# Fitting a minibinder to a GntR-type helix-turn-helix domain

The target, from an HTH gntR-type domain-containing protein: MNIIISNSSQDPIYVQIRKQLSQLILNGGLKGGDQLPSIRSLAKELQISVITTKRAYEELEKEGYIETVAGKGTYVSRKNNELLKEQRLRLLESKVEELVNESKVLQLSLEDLQQMIACLYKGE

The 92-residue starting binder: GRRRRRLLRFLEFLERALEYYMREIEENYDIFDIDDFDDEIEFIANEIFYEAYGRGFGEFLDEEELKEFYRELYQELKEHLEELLKGAEEGQ

Co-folded model of the target and the binder:
Amino acid sequence: MNIIISNSSQDPIYVQIRKQLSQLILNGGLKGGDQLPSIRSLAKELQISVITTKRAYEELEKEGYIETVAGKGTYVSRKNNELLKEQRLRLLESKVEELVNESKVLQLSLEDLQQMIACLYKGE
Amino acid sequence: GRRRRRLLRFLEFLERALEYYMREIEENYDIFDIDDFDDEIEFIANEIFYEAYGRGFGEFLDEEELKEFYRELYQELKEHLEELLKGAEEGQ
Repeated sequence: MNIIISNSSQDPIYVQIRKQLSQLILNGGLKGGDQLPSIRSLAKELQISVITTKRAYEELEKEGYIETVAGKGTYVSRKNNELLKEQRLRLLESKVEELVNESKVLQLSLEDLQQMIACLYKGE
Repeated sequence: GRRRRRLLRFLEFLERALEYYMREIEENYDIFDIDDFDDEIEFIANEIFYEAYGRGFGEFLDEEELKEFYRELYQELKEHLEELLKGAEEGQ
């Protein structure tokens, strides 16, 4: 499992973990029923506080991405694929609306905005 | 003035961070291993300093003050965990 903690990110570490794990679940990199590392094992792997991994897992569980089974461990939920993806798309649409509004303030044309998006999407 | 208010906010941030971790250890002492707890304290300190920097307290993160705060974390958190584990072994 490839989680990367960035000191240059403005997100708290537990948010970085939550975002990366939820993305893996939504894109199929982690499948329903897959077992996740324990909070202690993940903390050792990432060299972070156990409290931080515990908080990340608690928030993922509240959001429906994972489930904890007493005595057995923590697992990816089987129930949340398409609904959670729709929620993420709605959030993306809201961010696009903010982008469009700001581009109008800056008097960028639609073509300018499209070129910016194309460049960033290709990684350059 | 403005710098004095920001210093006060920084000190309140540190106090709240210590209180937060004391509570988390009290509520979850069974997930910690005392033999690895020195590493946990170092990770906690790094996470607090990471958040302090992100909140704009970088001007207050002088090396000597960081060493003193780390020493405080080490004493408070380690002693707290040791007391909790001792009480749990004794059954009350």

The site combined the target's N-terminal loop, I5 to P12, with helical residues I13, Y14, I39 and R40 and the stretch from Q47 to E58. In that stretch, S49 led into a helix bearing hydrophobic V50 and I51, then charged K54, R55 and E58. All structures and effects on binding described here were computed, not measured. Below, residues belong to the binder unless assigned to the target.

## The face around target I51

Y20E, E24L, I31L and Y53A yielded a binder predicted to grip more firmly than the start, which had no reliable pose. On binder helix 1, L24 lay against target I51 and R55, while L31 met target V50 and hydrogen-bonded through its backbone to target R40. E20 sat near the like-charged target E58, and A53 made no lasting contact. Leucine plausibly suited target I51 better than glutamate, though no mutation was isolated. This became the current lead.

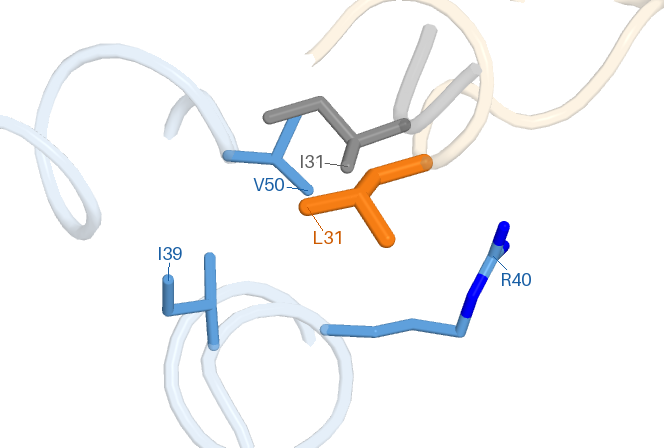
I31L beside target I39, R40 and V50, with the old binder laid onto the new pose, the old side chain gray, the new one orange and target residues blue. In every panel, a dashed line is a polar contact in that particular model; some don't hold up in repeat predictions, and the text doesn't count them.

For I44F, on helix 2, the prediction was impaired binding. I44 had rested on target I51, and the mutant had no convincing pose, perhaps because the ring needed more room.

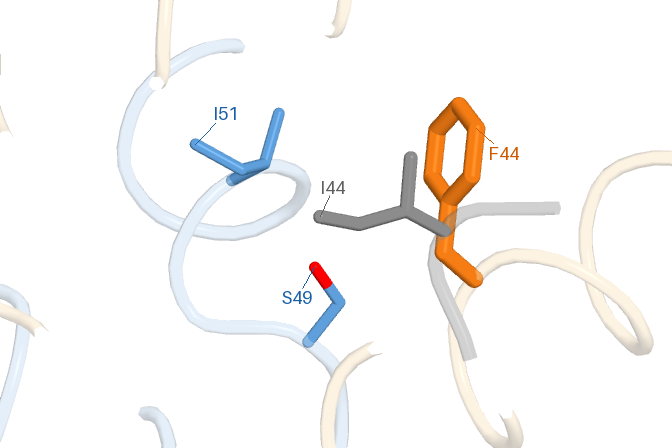
I44F beside target S49 and I51.

If tested, E20W, L31K, E40K and F43S together should come out far behind the current lead. No dependable pose remained. F43 had covered target I13, I48, S49 and T52, and E40 had hydrogen-bonded to target S49. Removing hydrophobic surface and reversing a charge could both have contributed.

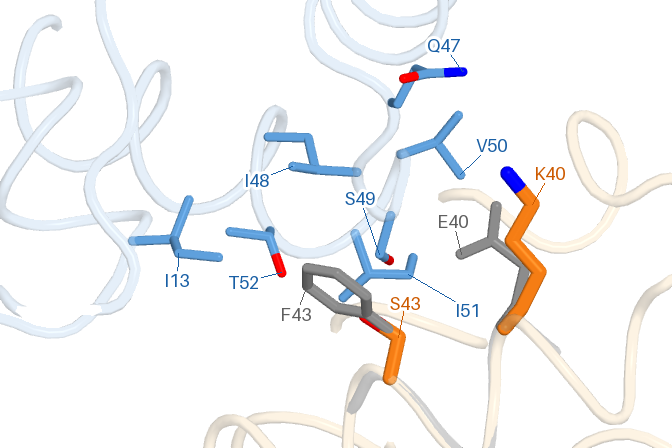
F43S and E40K laid onto the earlier pose, near target I13 and Q47 to T52.

With N28D, E40Y, F43V and I44M, modelled binding worsened greatly and the pose became uncertain. N28 had leaned on target K54, and the other three had lined the patch around target S49 and I51, so the blame could not be apportioned.

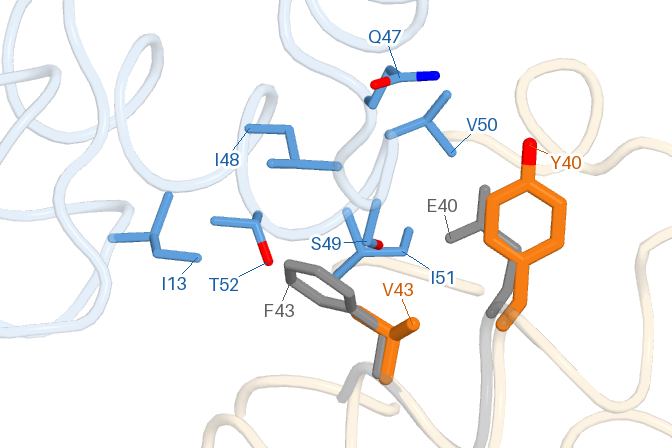
F43V and E40Y laid onto the earlier pose, near target I13 and Q47 to T52.

## Around target I13, S49 and K54

The Y50F mutant was expected to bind on par with the current lead and was not kept. Tyrosine had touched target P12; phenylalanine also reached target Q10 and D11. The hydroxyl seemed dispensable in this pose.

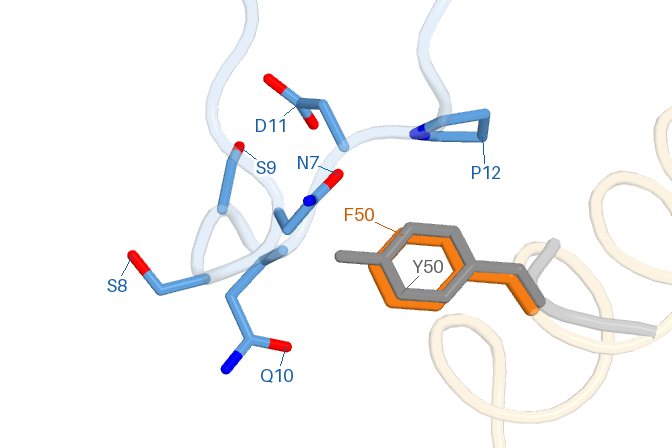
Y50F along target N7 to P12.

E47M gave a much worse binder in the prediction, with no settled pose. E47 had lain against target I13 and hydrogen-bonded to its backbone. Methionine offered similar reach without the carboxylate, suggesting that the polar tip mattered.

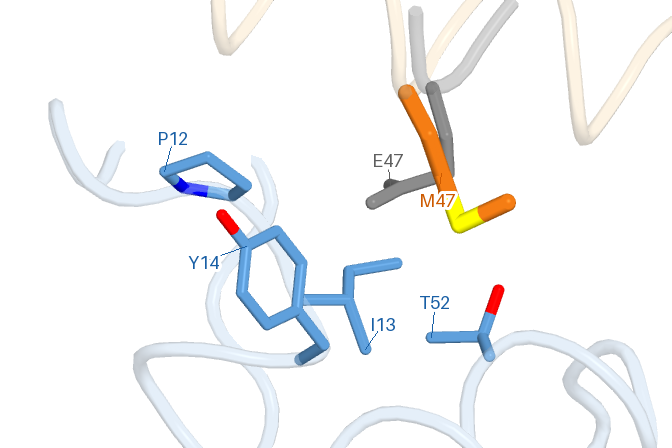
E47M laid onto the earlier pose, near target P12, I13, Y14 and T52.

N28R yielded a binder computed to grip far less firmly, with no clear placement. Asparagine had sat against target K54, where a long, positive arginine probably met repulsion or crowding.

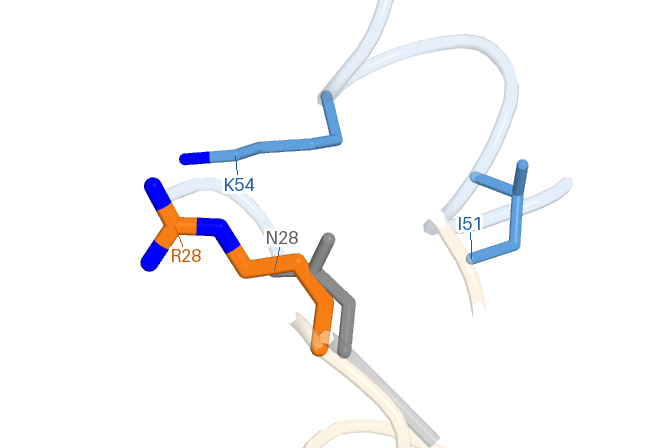
N28R laid onto the earlier pose, near target I51 and K54.

For I25W with R55P, the prediction was impaired binding. I25 had contacted target I51, while binder R55 had only grazed target Y14. Either tryptophan's bulk or a proline in helix 2 might explain why the pose was no longer defined.

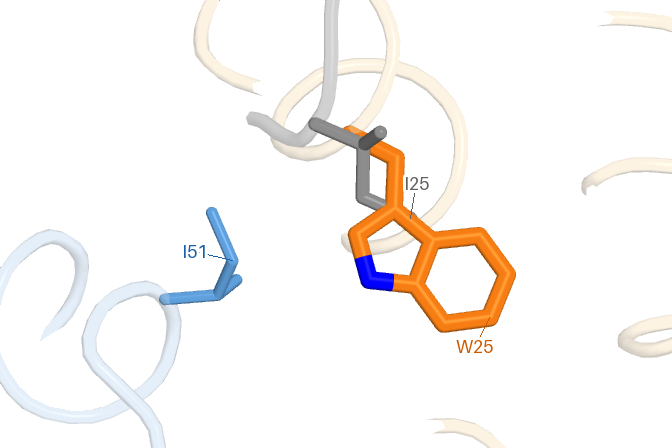
I25W beside target I51.

If tested, F43L should come out far ahead of the current lead. Leucine kept contact with target I48 and S49 but gave up target I13 and T52, and the binder shifted. N28 gained contact with target I51 and a hydrogen bond to target K54, which L31 now also reached. Y21 let go of target I51 and R55, and R23 lost its salt bridge to target E58. The smaller side chain apparently allowed a better seating, and the mutant became the current lead.

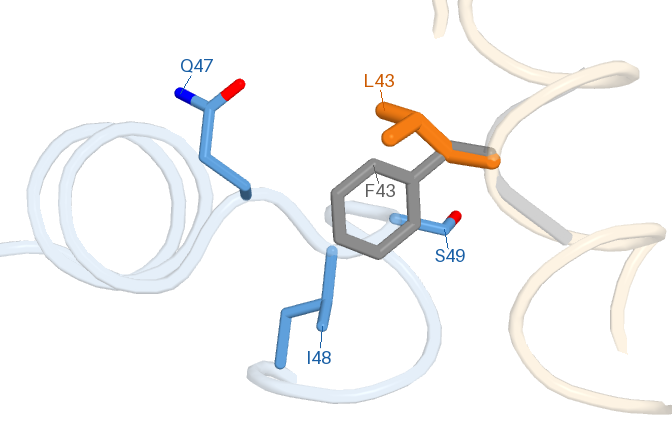
F43L near target Q47, I48 and S49, with the old binder laid onto the new pose.

## Helix 2 and the target's loops

With E20M, E40K, Y50E and E51K, modelled binding worsened sharply, leaving no trustworthy pose. In the shifted complex, E20 had formed a salt bridge with target R55, E40 had hydrogen-bonded to target S49 and the V50 backbone, and E51 to the target I13 backbone. Y50 had lain across target I5, S6, N7 and I13. Any of these losses could have mattered.

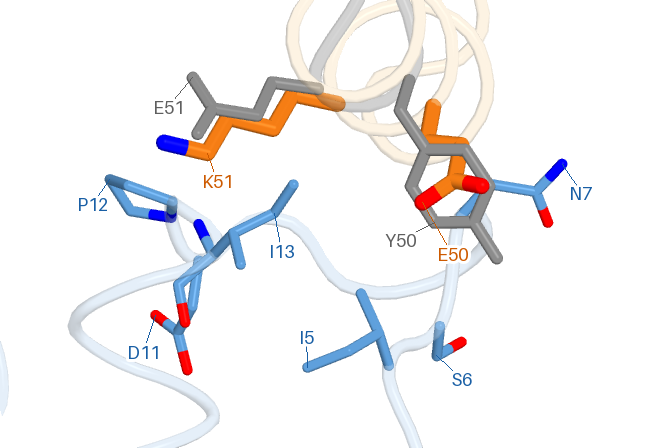
Y50E and E51K laid onto the earlier pose, near target I5 to N7 and D11 to I13.

The E47D mutant was expected to bind much more weakly than the current lead. Yet aspartate kept glutamate's contacts with target I13 and I48 and its hydrogen bonds to target T52 and the S49 backbone, even adding another to that serine. Y21 and E40 gained contacts, while N28 lost target I51 and its hydrogen bond to target K54. The shorter side chain may have displaced the binder, but the contacts did not explain so large a drop.

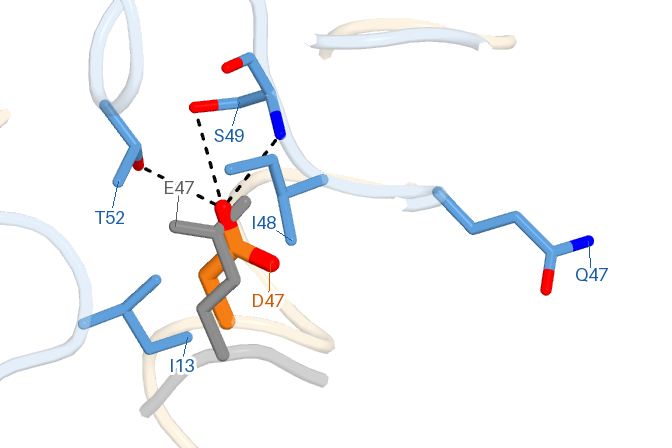
E47D among target I13, Q47, I48, S49 and T52.

L24Q, E40Q, Y50F and G54F gave a worse binder in the prediction. Q24 lost target R55, Q40 lost the hydrogen bond to target S49, and F50 only brushed target N7. F54 met target Q10 in place of glycine's backbone hydrogen bond to target N7. No single cause could be assigned.

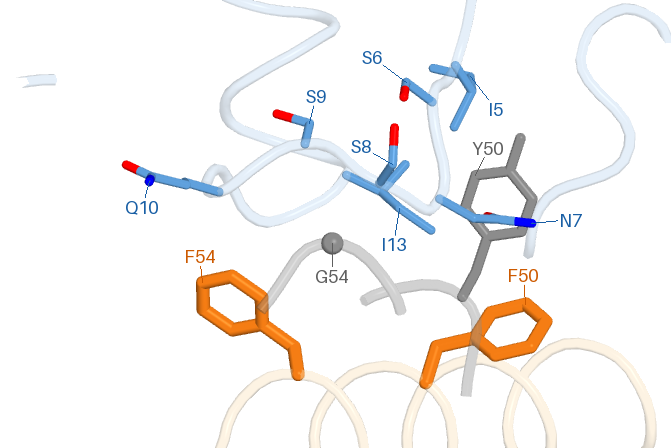
Y50F and G54F along target I5 to Q10 and I13.

N28H with Y50F yielded a binder predicted to grip more firmly, and both were carried forward. H28 stayed against target I51 and K54 but hydrogen-bonded to target E58 instead of K54. F50 kept tyrosine's packing without its hydrogen bond to the target I5 backbone. Histidine seemed the likelier contributor, but Y50F had been tried alone only in the earlier pose, so the gain belonged to the pair.

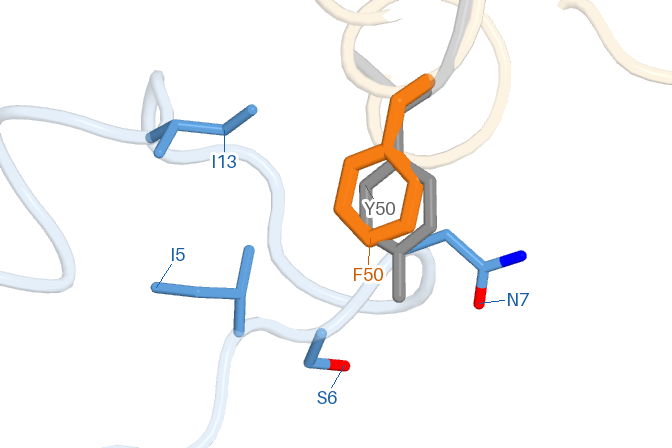
Y50F beside target I5, S6, N7 and I13.

With E51Q, modelled binding improved, and this became the current lead. Glutamine still lay against target I13 and hydrogen-bonded to its backbone, but left target P12. F50 lost target I13, and G54 its hydrogen bond to target N7. These losses did not explain the gain; removing a negative charge near target D11 may have helped.

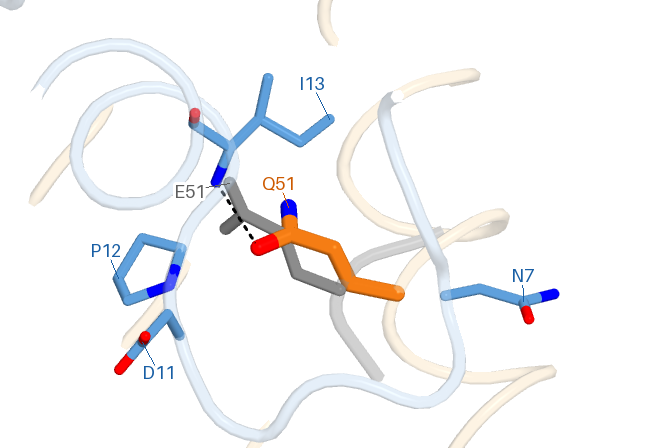
E51Q near target N7, D11, P12 and I13.

The G54Y mutant was expected to bind far more weakly than the current lead. Glycine had just skimmed target N7, whereas tyrosine spread over target N7 to Q10. L31 gained target V50, but L24 and H28 both lost target I51. Bulk against the loop seemed to lever helix 1 away from that hydrophobic contact.

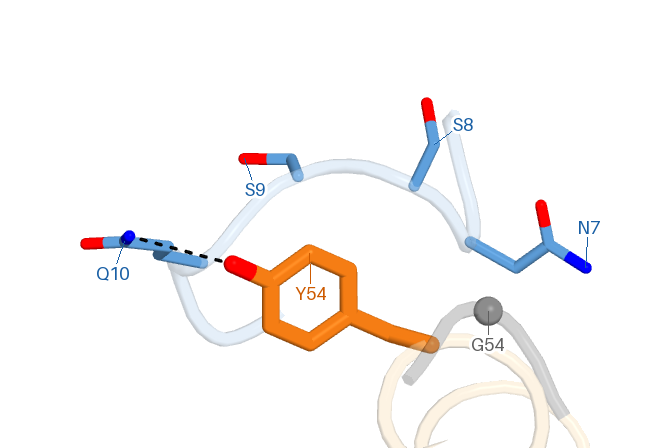
G54Y along target N7 to Q10.

## Across both binder helices

For Y21F, L24F, I44Q and E47I, the prediction was severely impaired binding, without a reliable pose. Y21 had made only glancing contact, but L24 and I44 had both pressed on target I51. Isoleucine also could not reproduce the side-chain hydrogen bonds of E47, one of several plausible causes.

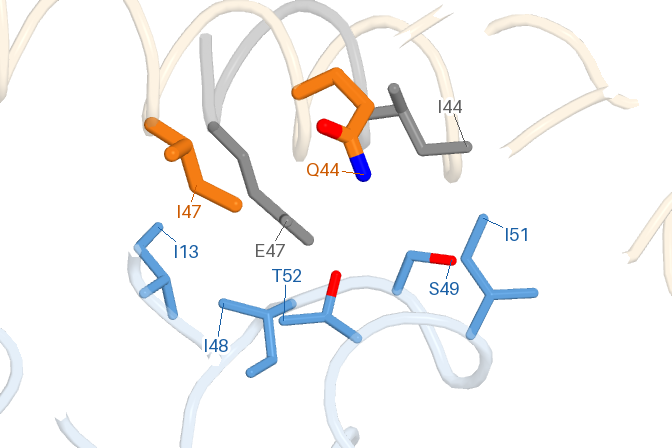
E47I and I44Q laid onto the earlier pose, near target I13, I48, S49, I51 and T52.

If tested, R6M should come out about level with the current lead. Neither side chain, early in helix 1, made lasting contact with the target, and the mutation was not kept.

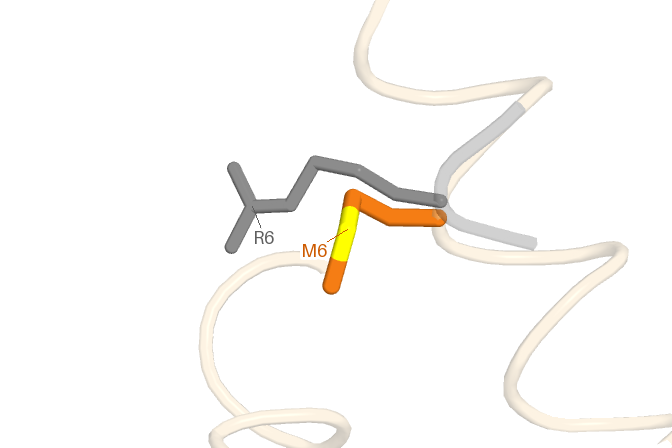
R6M, with no target residue close enough to draw.

With L24F, L31M, E47W and Q51W, modelled binding worsened greatly and no clear pose emerged. L24 had met target I51 and R55, and L31 target I39 and K54. The tryptophans replaced hydrogen-bonding side chains beside target I13, where they were probably too large.

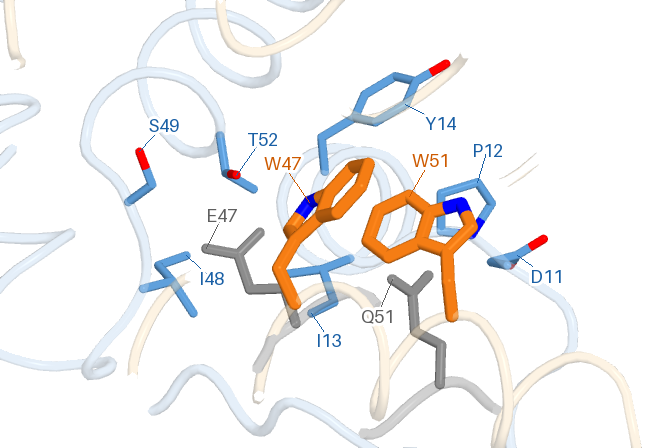
E47W and Q51W laid onto the earlier pose, near target D11 to Y14, I48, S49 and T52.

L24W, H28L, E40S and F50H gave a much worse binder in the prediction, one that could not be placed with confidence. The mutations enlarged a residue lying on target I51, removed the histidine bonded to target E58, shortened the side chain reaching target S49 and V50, and made the ring on target I5 to N7 more polar. Their effects could not be separated.

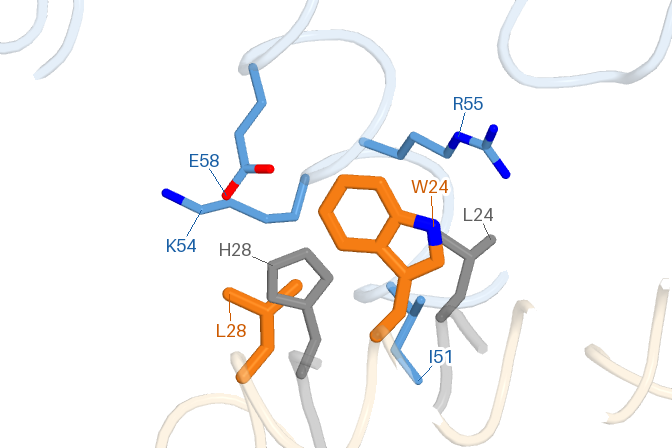
H28L and L24W near target I51, K54, R55 and E58.

## What the target wants from a binder

The best design carried Y20E, E24L, N28H, I31L, F43L, Y50F, E51Q and Y53A. It had a confidently modelled interface and was predicted to bind far better than the start.

Its sequence: GRRRRRLLRFLEFLERALEEYMRLIEEHYDLFDIDDFDDEIELIANEIFFQAAGRGFGEFLDEEELKEFYRELYQELKEHLEELLKGAEEGQ

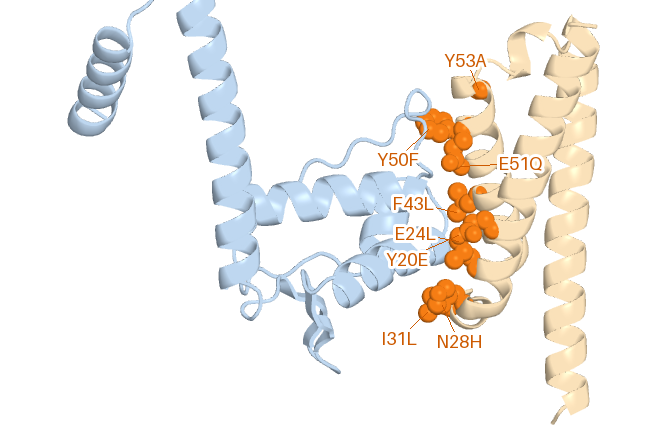
The final complex, with the target pale blue, the binder pale orange and side chains that differ from the start as orange spheres.

The predictions favored moderately sized hydrophobic side chains around target I48 to I51: L24, L43 and I44, supported by F32 and by L31 on target I39 and K54. At both 43 and 44, single mutations ranked the aliphatic residue above phenylalanine. Beside this patch, the favored design paired E20 with target R55 and H28 with target E58.

Along helix 2, the predictions favored polar side chains able to reach the target's backbone: E40 at target V50, E47 at target S49, Q51 at target I13 and binder R55 at target Q10. Glutamate at 47 far outperformed both methionine and aspartate, whereas neutral glutamine beat glutamate at 51. An aromatic ring at 50 covered the target's N-terminal loop.

The predictions argued against arginine at 28, tyrosine in place of G54 and any of the replacements tried for E47. Extra local contacts were a poor guide, since a smaller side chain could apparently seat the whole binder better, while a larger one could gain contacts on one helix and cost them on the other.